Mutating a minibinder against a Bacillaceae glutaredoxin

The target was a glutaredoxin from Bacillaceae, one of a family of small thiol redox proteins. Its site combined an exposed methionine and phenylalanine with a polar helix face and neighbouring loops.

Target sequence: MEVIVFSAKSCGFCHQQSEFLKRNGVEFIEKDVMADKTVFQEFQSLGGTGTPFTIVKRDGAIASKITGFNKDKLVQDLGIEELNG

Starting binder, 71 residues: DNNKVVEMETTKVEKDGETIDFMILYYKNGTAKVYGFRSPDGELMLLATLKNADKDAARKLIKKFIKKFLQ

In silico complex, binder last:
């Protein structure tokens, strides 16, 4: 399972999501859409319209695309257990 | 057949404590797209699409957008 987050250095919601994922023990690869034309092209070709934009891959195939810092979607698609019952 | 990005130019502008990144993307098919990327919400805004654009035309357009945002 791979988690890729398209982000930008000036993006406040990207920093909030990064902290949320780290706090919950989620490993991810961060790609800066402003630093490299190849990264930006990948971001757009996947349907990116703003940051953060999160891609979840399983066995090399895209399993989920999450636009914005959507905590509920991240919990659901990444299998995060915040509550212990 | 694919619309591949062959070059990217970026410019950063600050106004009233906010940062706006402007980008020009040059595509293999001769298209140029001008974007604004506004902080802190990270929304990407397509400002213009130029067909058969050269760099001078795209750069002049971005200067106009920068002037408008600085007003």

All structures and binding effects described here were computed, not measured. The starting binder laid a four-stranded sheet over target Met34 and Phe40. Its N-terminal loop met target Lys37 and Gln41, while the loop between its third and fourth strands reached target Ser10, Gly12 and Phe13. Each trial began from the best design so far, the parent sequence, and only improvements were carried forward.

1. Val5Leu changed an N-terminal residue lying against target Lys37 and Gln41, and Ser39Gln replaced a loop serine hydrogen-bonded to the backbone of target Ser10. In a word, the predicted effect was neutral. Both new side chains still packed there, but the hydrogen bonds from these positions were lost. Added contacts, including Gln39 against target Cys11, may have compensated.

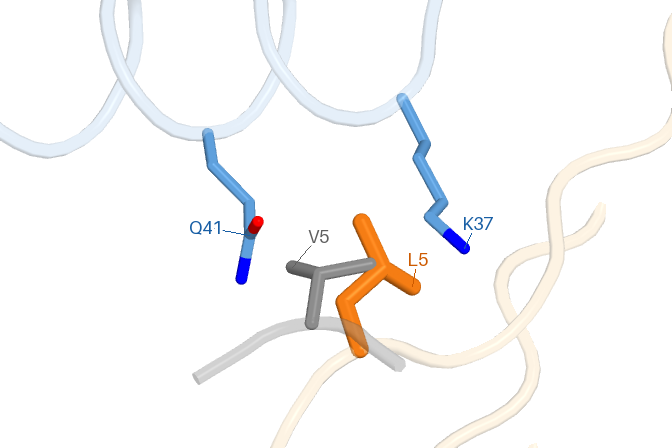
Val5Leu beside target Lys37 and Gln41, with the old side chain gray, the new one orange and target residues blue. These views use one predicted model apiece and draw its polar contacts as dashes; the discussion ignores those that don't recur across predictions.

2. Thr10Val and Leu25Val altered sheet residues resting on target Met34 and Phe40, respectively, while Asp41Thr altered a loop contact with target Phe13. Think of this set as a predicted upgrade to binding, which became the parent sequence. The valines kept those partners and Thr41 only grazed the target, while binder Val6 gained a backbone hydrogen bond to target Lys37 and binder Met8 reached Phe40. Valine suits strands and may have seated the sheet better, though no mutation was tested alone.

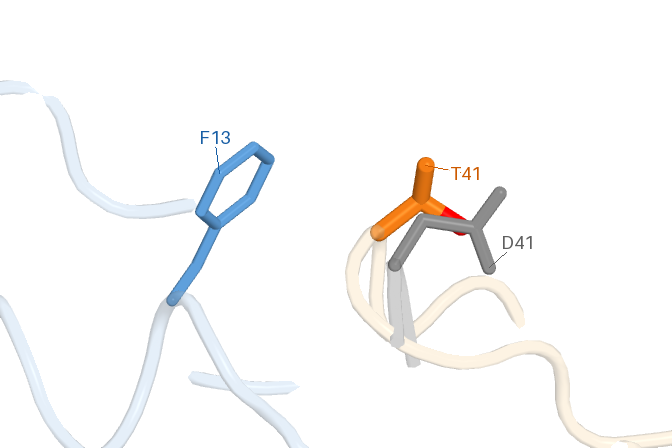
Asp41Thr beside target Phe13.

3. Met23Phe replaced a second-strand residue spanning target Met34 and Phe40, and Tyr27His replaced a hydrogen-bond partner of target Gln44. With both made, recognition of the target was predicted to deteriorate. Phe23 kept both hydrophobic partners, but His27 made no lasting contact. Histidine may have been too short, or the rigid phenyl ring a poorer fit than methionine.

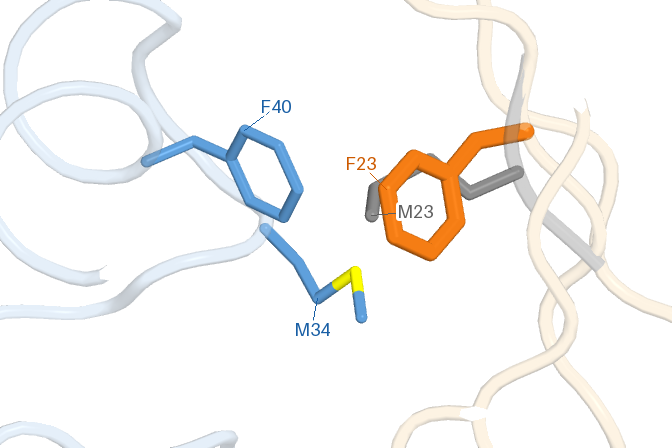
Met23Phe with target Met34 and Phe40.

4. Val25Leu restored leucine over target Phe40, while Ser39Pro and Pro40Glu changed loop residues hydrogen-bonded to target Ser10 and Phe13. Against the parent sequence, predicted affinity stayed at baseline. Leu25 and Pro39 still packed against their partners, but both loop bonds disappeared, as did the one from binder Val6. These bonds seemed dispensable in this combination.

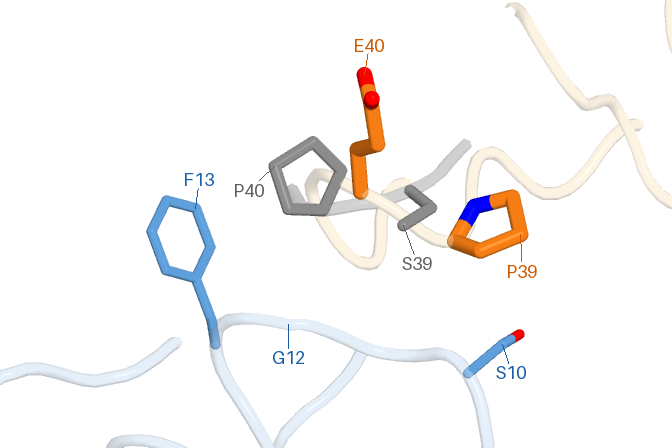
Ser39Pro and Pro40Glu near target Ser10, Gly12 and Phe13.

5. Arg38Pro changed a third-strand residue with no stable target contact, and Glu43Met a fourth-strand residue that brushed target Thr49 and Gly50. The pair went down as a large predicted regression from the parent sequence. The binder could no longer be placed reliably. I suspected the proline, which lacks an amide hydrogen and could have distorted the strand leading into the contact loop.

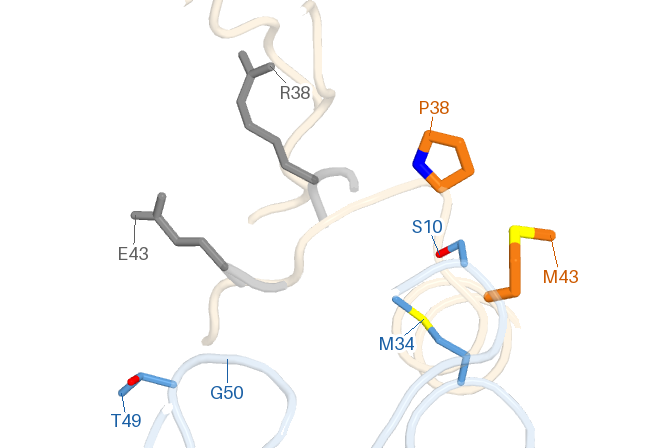
Arg38Pro and Glu43Met laid onto the earlier design's pose, with target Ser10, Met34, Thr49 and Gly50.

6. Val5Gln replaced the valine lying on target Lys37 and Gln41, and Ser39Thr the serine bonded to target Ser10. The prediction, in a word, was worse. Gln5 found a hydrogen bond to target Gln44 but left Lys37, and the backbone bonds from binder positions 5 and 6 were lost. Thr39 touched Ser10 without bonding. The new polar contact apparently could not repay these losses.

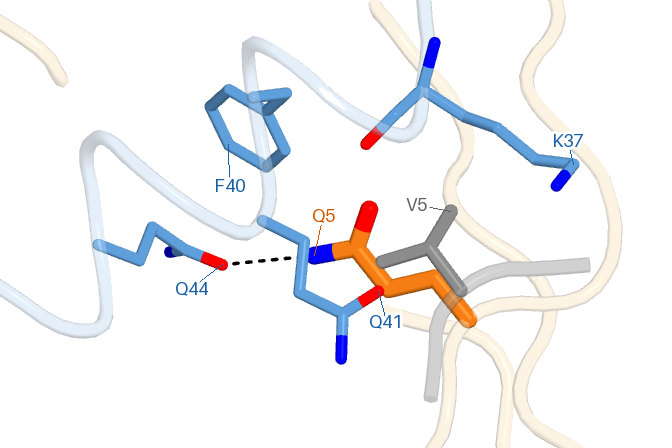
Val5Gln among target Lys37, Phe40, Gln41 and Gln44.

7. Met8Asn shortened a first-strand side chain touching target Met34, Asp36, Lys37 and Phe40, and Gly42Asn added a side chain where the binder backbone paired with target Thr51. This amounted to a downgrade in predicted binding. No dependable binding geometry emerged, so contacts could not explain it. Either lost hydrophobic coverage or crowding at the glycine was plausible.

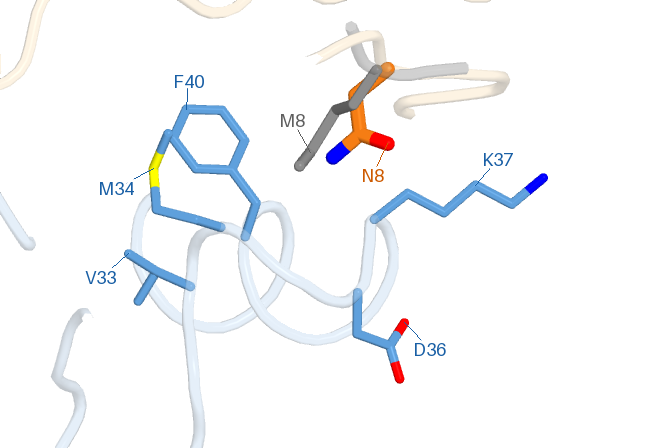
Met8Asn with target Val33, Met34, Asp36, Lys37 and Phe40.

8. Val10Thr put threonine back against target Met34, Pro40Asp changed the residue whose backbone bonded to target Phe13, and Thr41Asp reverted a marginal loop contact. Recognition was expected to continue essentially unaltered. Thr10 hydrogen-bonded to the Met34 backbone, both aspartates only skimmed the target, and binder Ser39 traded its bond with target Ser10 for one with Gly12. These exchanges may have roughly cancelled.

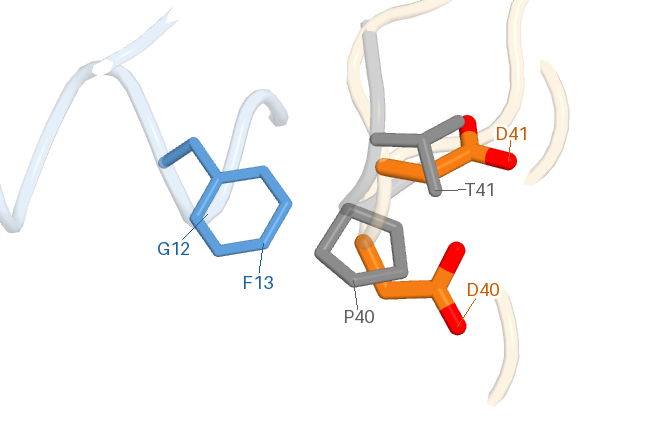
Pro40Asp and Thr41Asp near target Gly12 and Phe13.

9. Asn3Asp and Lys4Gln changed N-terminal residues that lightly touched target Gln41. Relative to the parent sequence, computed affinity held level. Asp3 had no persistent contact and Gln4 remained peripheral, which probably explained why the shift toward negative charge mattered so little.

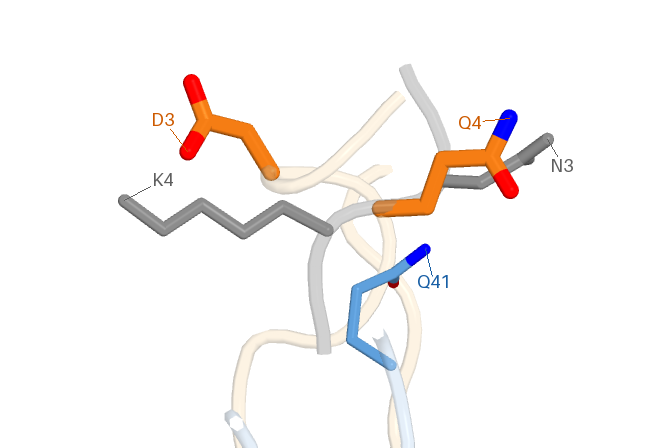
Asn3Asp and Lys4Gln near target Gln41.

10. Tyr35His replaced a third-strand ring that lay on target Phe40 and hydrogen-bonded to Gln44, while Thr41Asp changed a glancing contact with target Phe13 and Thr51. The computed verdict was no real change from the parent sequence. His35 scarcely reached either partner, whereas Asp41 settled against Phe13. Either the tyrosine contributed modestly or the loop contact offset its loss.

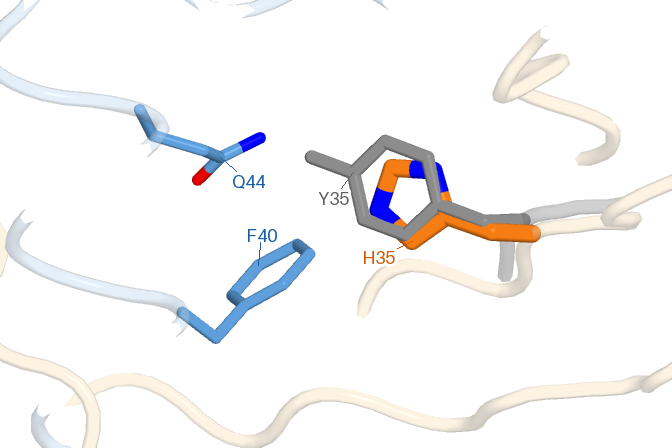
Tyr35His with target Phe40 and Gln44.

11. Lys4Glu reversed a charge at the fringe of target Gln41, and Glu43Ala trimmed a side chain grazing target Thr49 and Gly50. Neutral was the word for this prediction. Glu4 stayed marginal and Ala43 made no sustained contact, suggesting that neither original charge did much at the interface.

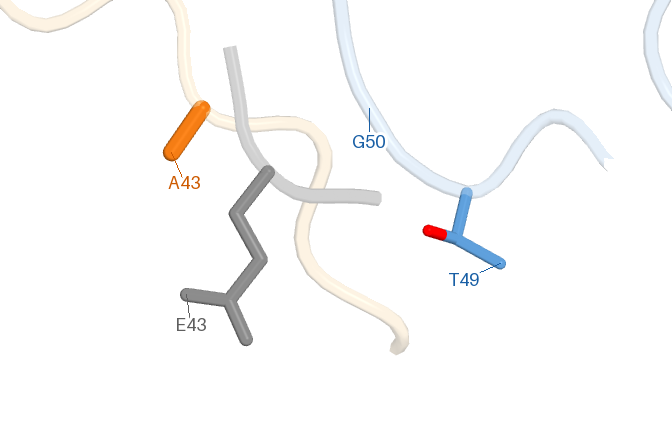
Glu43Ala beside target Thr49 and Gly50.

12. Val5Ala shrank the residue against target Lys37 and Gln41, and Met8Val shortened the methionine stretching across target Met34, Asp36, Lys37 and Phe40. Think of this pair as a severe downgrade to modelled binding. The binder had no trustworthy placement. Removing nonpolar bulk at both positions may have undermined its hold on the target helix, though their shares could not be separated.

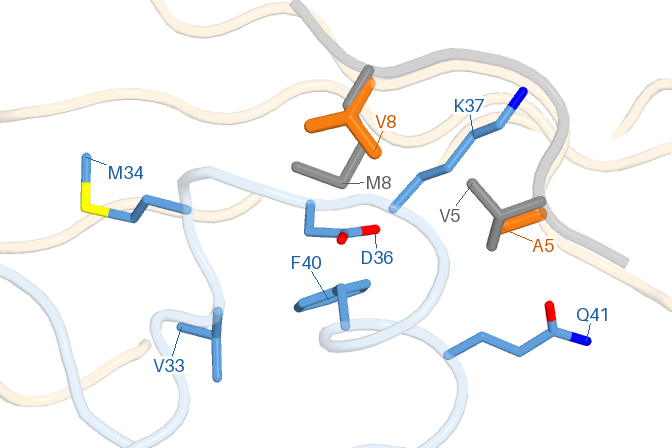
Val5Ala and Met8Val with target Met34, Asp36, Lys37, Phe40 and Gln41.

13. Ser39Pro and Pro40Lys shifted the loop proline back one place, changing residues bonded to target Ser10 and Phe13. With these made, recognition was predicted to improve, and the variant became the parent sequence. Pro39 rested on Ser10 and formed a backbone hydrogen bond with target Gly12, while Lys40 made only faint contact. Binder Asp21 lost a bond to Ser10, and binder Phe37 left target Cys11. Proline may have set a favorable loop shape, but it had brought no gain alongside Glu40 and Leu25 in trial 4, so context seemed to matter.

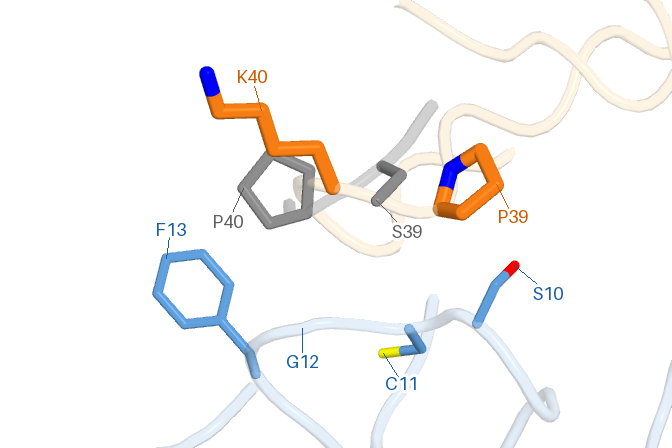
Ser39Pro and Pro40Lys with target Ser10, Cys11, Gly12 and Phe13.

14. Asp21Val changed a second-strand residue against target Met34, and Gly42Arg replaced the glycine paired with the backbone of target Thr51. Compared with the parent sequence, predicted affinity fell sharply. No reliable complex remained to inspect. Close backbone pairing probably left little room for arginine, consistent with trial 7, although both glycine substitutions came with another mutation.

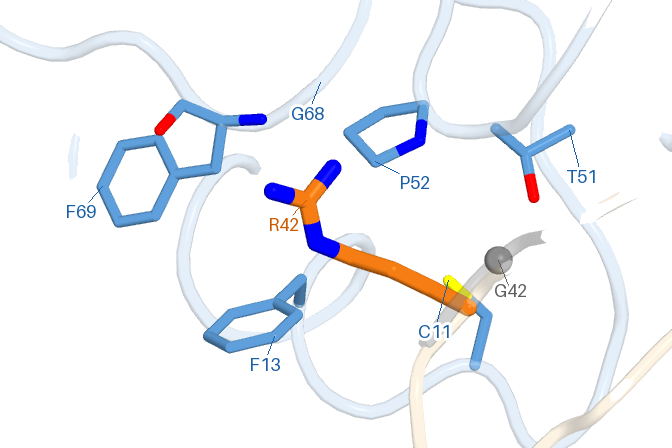
Gly42Arg among target Cys11, Phe13, Thr51, Pro52, Gly68 and Phe69.

15. Val5Ile enlarged the residue on target Gln41, and Thr41Gln lengthened one that skirted target Phe13 and Thr51. The pair registered as no appreciable change in predicted binding. Ile5 kept the backbone bond to Gln41 and also reached target Lys37 and Phe40, but binder Met8 left target Met34 and binder Pro39 lost its bond to target Gly12. The extra packing may simply have balanced those losses.

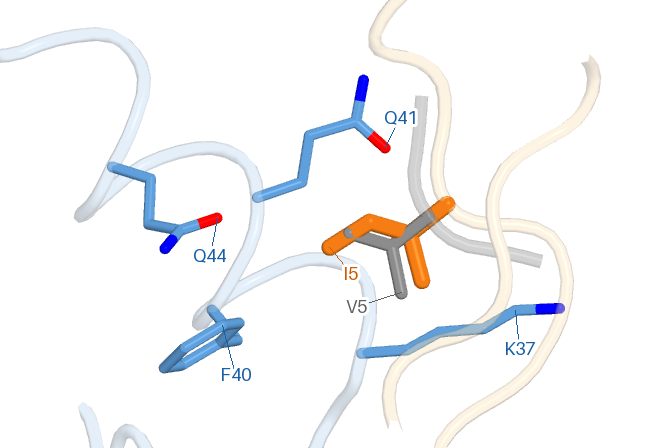
Val5Ile with target Lys37, Phe40, Gln41 and Gln44.

16. Val6Ile changed a residue whose backbone bonded to target Lys37, Tyr35Phe removed the hydroxyl bonded to target Gln44, and Lys40Glu reversed a charge near target Gly12 and Phe13. Summed up in a word, the modelled effect was neutral. Ile6 kept the backbone bond, Phe35 still lay on target Phe40, and Glu40 stayed peripheral. Neither the hydroxyl nor the positive charge appeared essential.

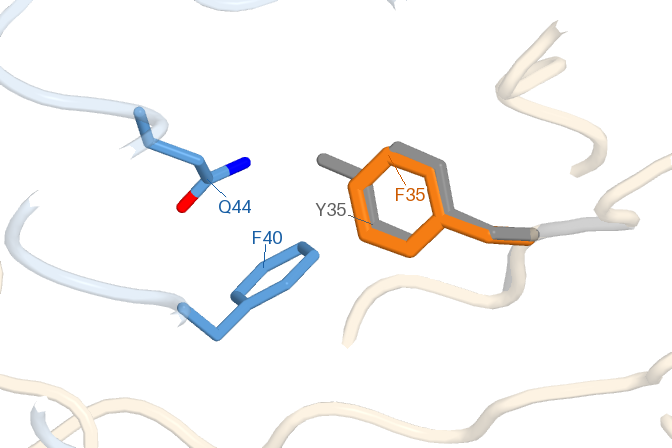
Tyr35Phe beside target Phe40 and Gln44.

17. Asp1Ser changed the binder's first residue, which had no regular target contact, and Asp21Glu lengthened the acidic side chain lying against target Met34. This was a large upgrade to predicted binding, and it became the parent sequence. Glu21 hydrogen-bonded to target Ser10, binder Val5 regained target Lys37, and Ser1 remained free. The extra methylene probably let the carboxylate exchange a hydrophobic neighbour for a well-placed polar partner, though a contribution from Ser1 could not be excluded.

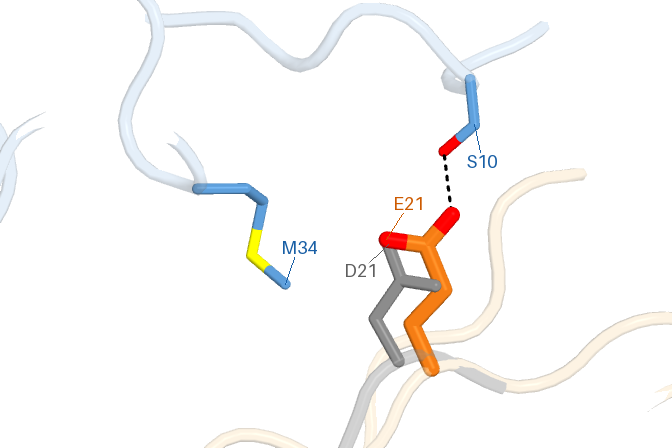
Asp21Glu with target Ser10 and Met34.

18. Lys4Glu altered a slight contact with target Gln41, while Glu43Ile in the fourth strand and Ile62Arg in the binder's helix changed residues with no consistent target contact. Recognition was predicted to carry on much as before. Glu4 stayed marginal, Ile43 brushed target Thr49, and Arg62 remained off the interface. Binder Leu44 regained a backbone bond with Thr49, apparently too little to matter.

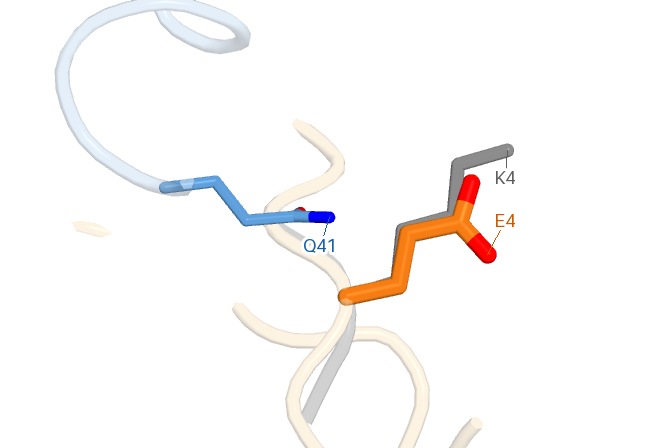
Lys4Glu near target Gln41.

The best design came from trial 17 and was predicted to bind far better than the start. It carried Thr10Val, Leu25Val and Asp41Thr from trial 2, Ser39Pro and Pro40Lys from trial 13, and Asp1Ser and Asp21Glu from trial 17.

Final binder: SNNKVVEMEVTKVEKDGETIEFMIVYYKNGTAKVYGFRPKTGELMLLATLKNADKDAARKLIKKFIKKFLQ

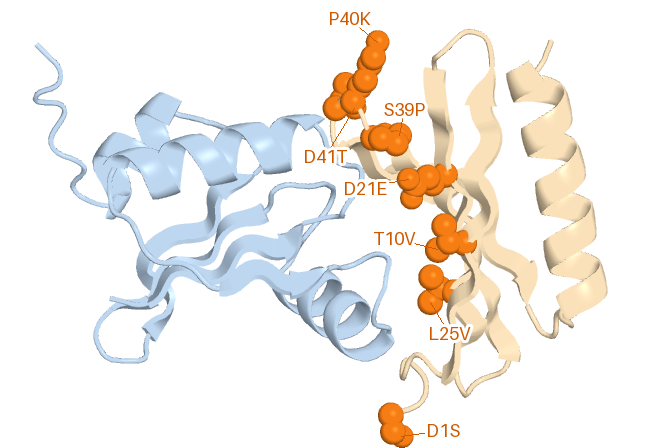
The final complex, with the target pale blue, the binder pale orange and side chains that differ from the start as orange spheres.

For this target, the predictions favored a hydrophobic sheet face over Met34 and Phe40, supplied by binder Met8, Val10, Met23, Val25, Tyr35 and Phe37, with valine or a larger aliphatic residue at position 5 against the target helix. Around that patch they favored polar groups with enough reach: binder Glu21 for target Ser10 and binder Tyr27 for target Gln44. Backbone hydrogen bonds completed the interface, from binder Val6, Pro39 and Gly42 to target Lys37, Gly12 and Thr51, respectively. Binder positions 3, 4, 35, 40 and 41 tolerated varied replacements.

The predictions disfavored variants that shortened Met8, made position 5 small or polar, put a side chain on Gly42, placed proline in the strand at 38, or combined Phe23 with His27. Because every trial changed several residues, each of these preferences remained an inference from combinations.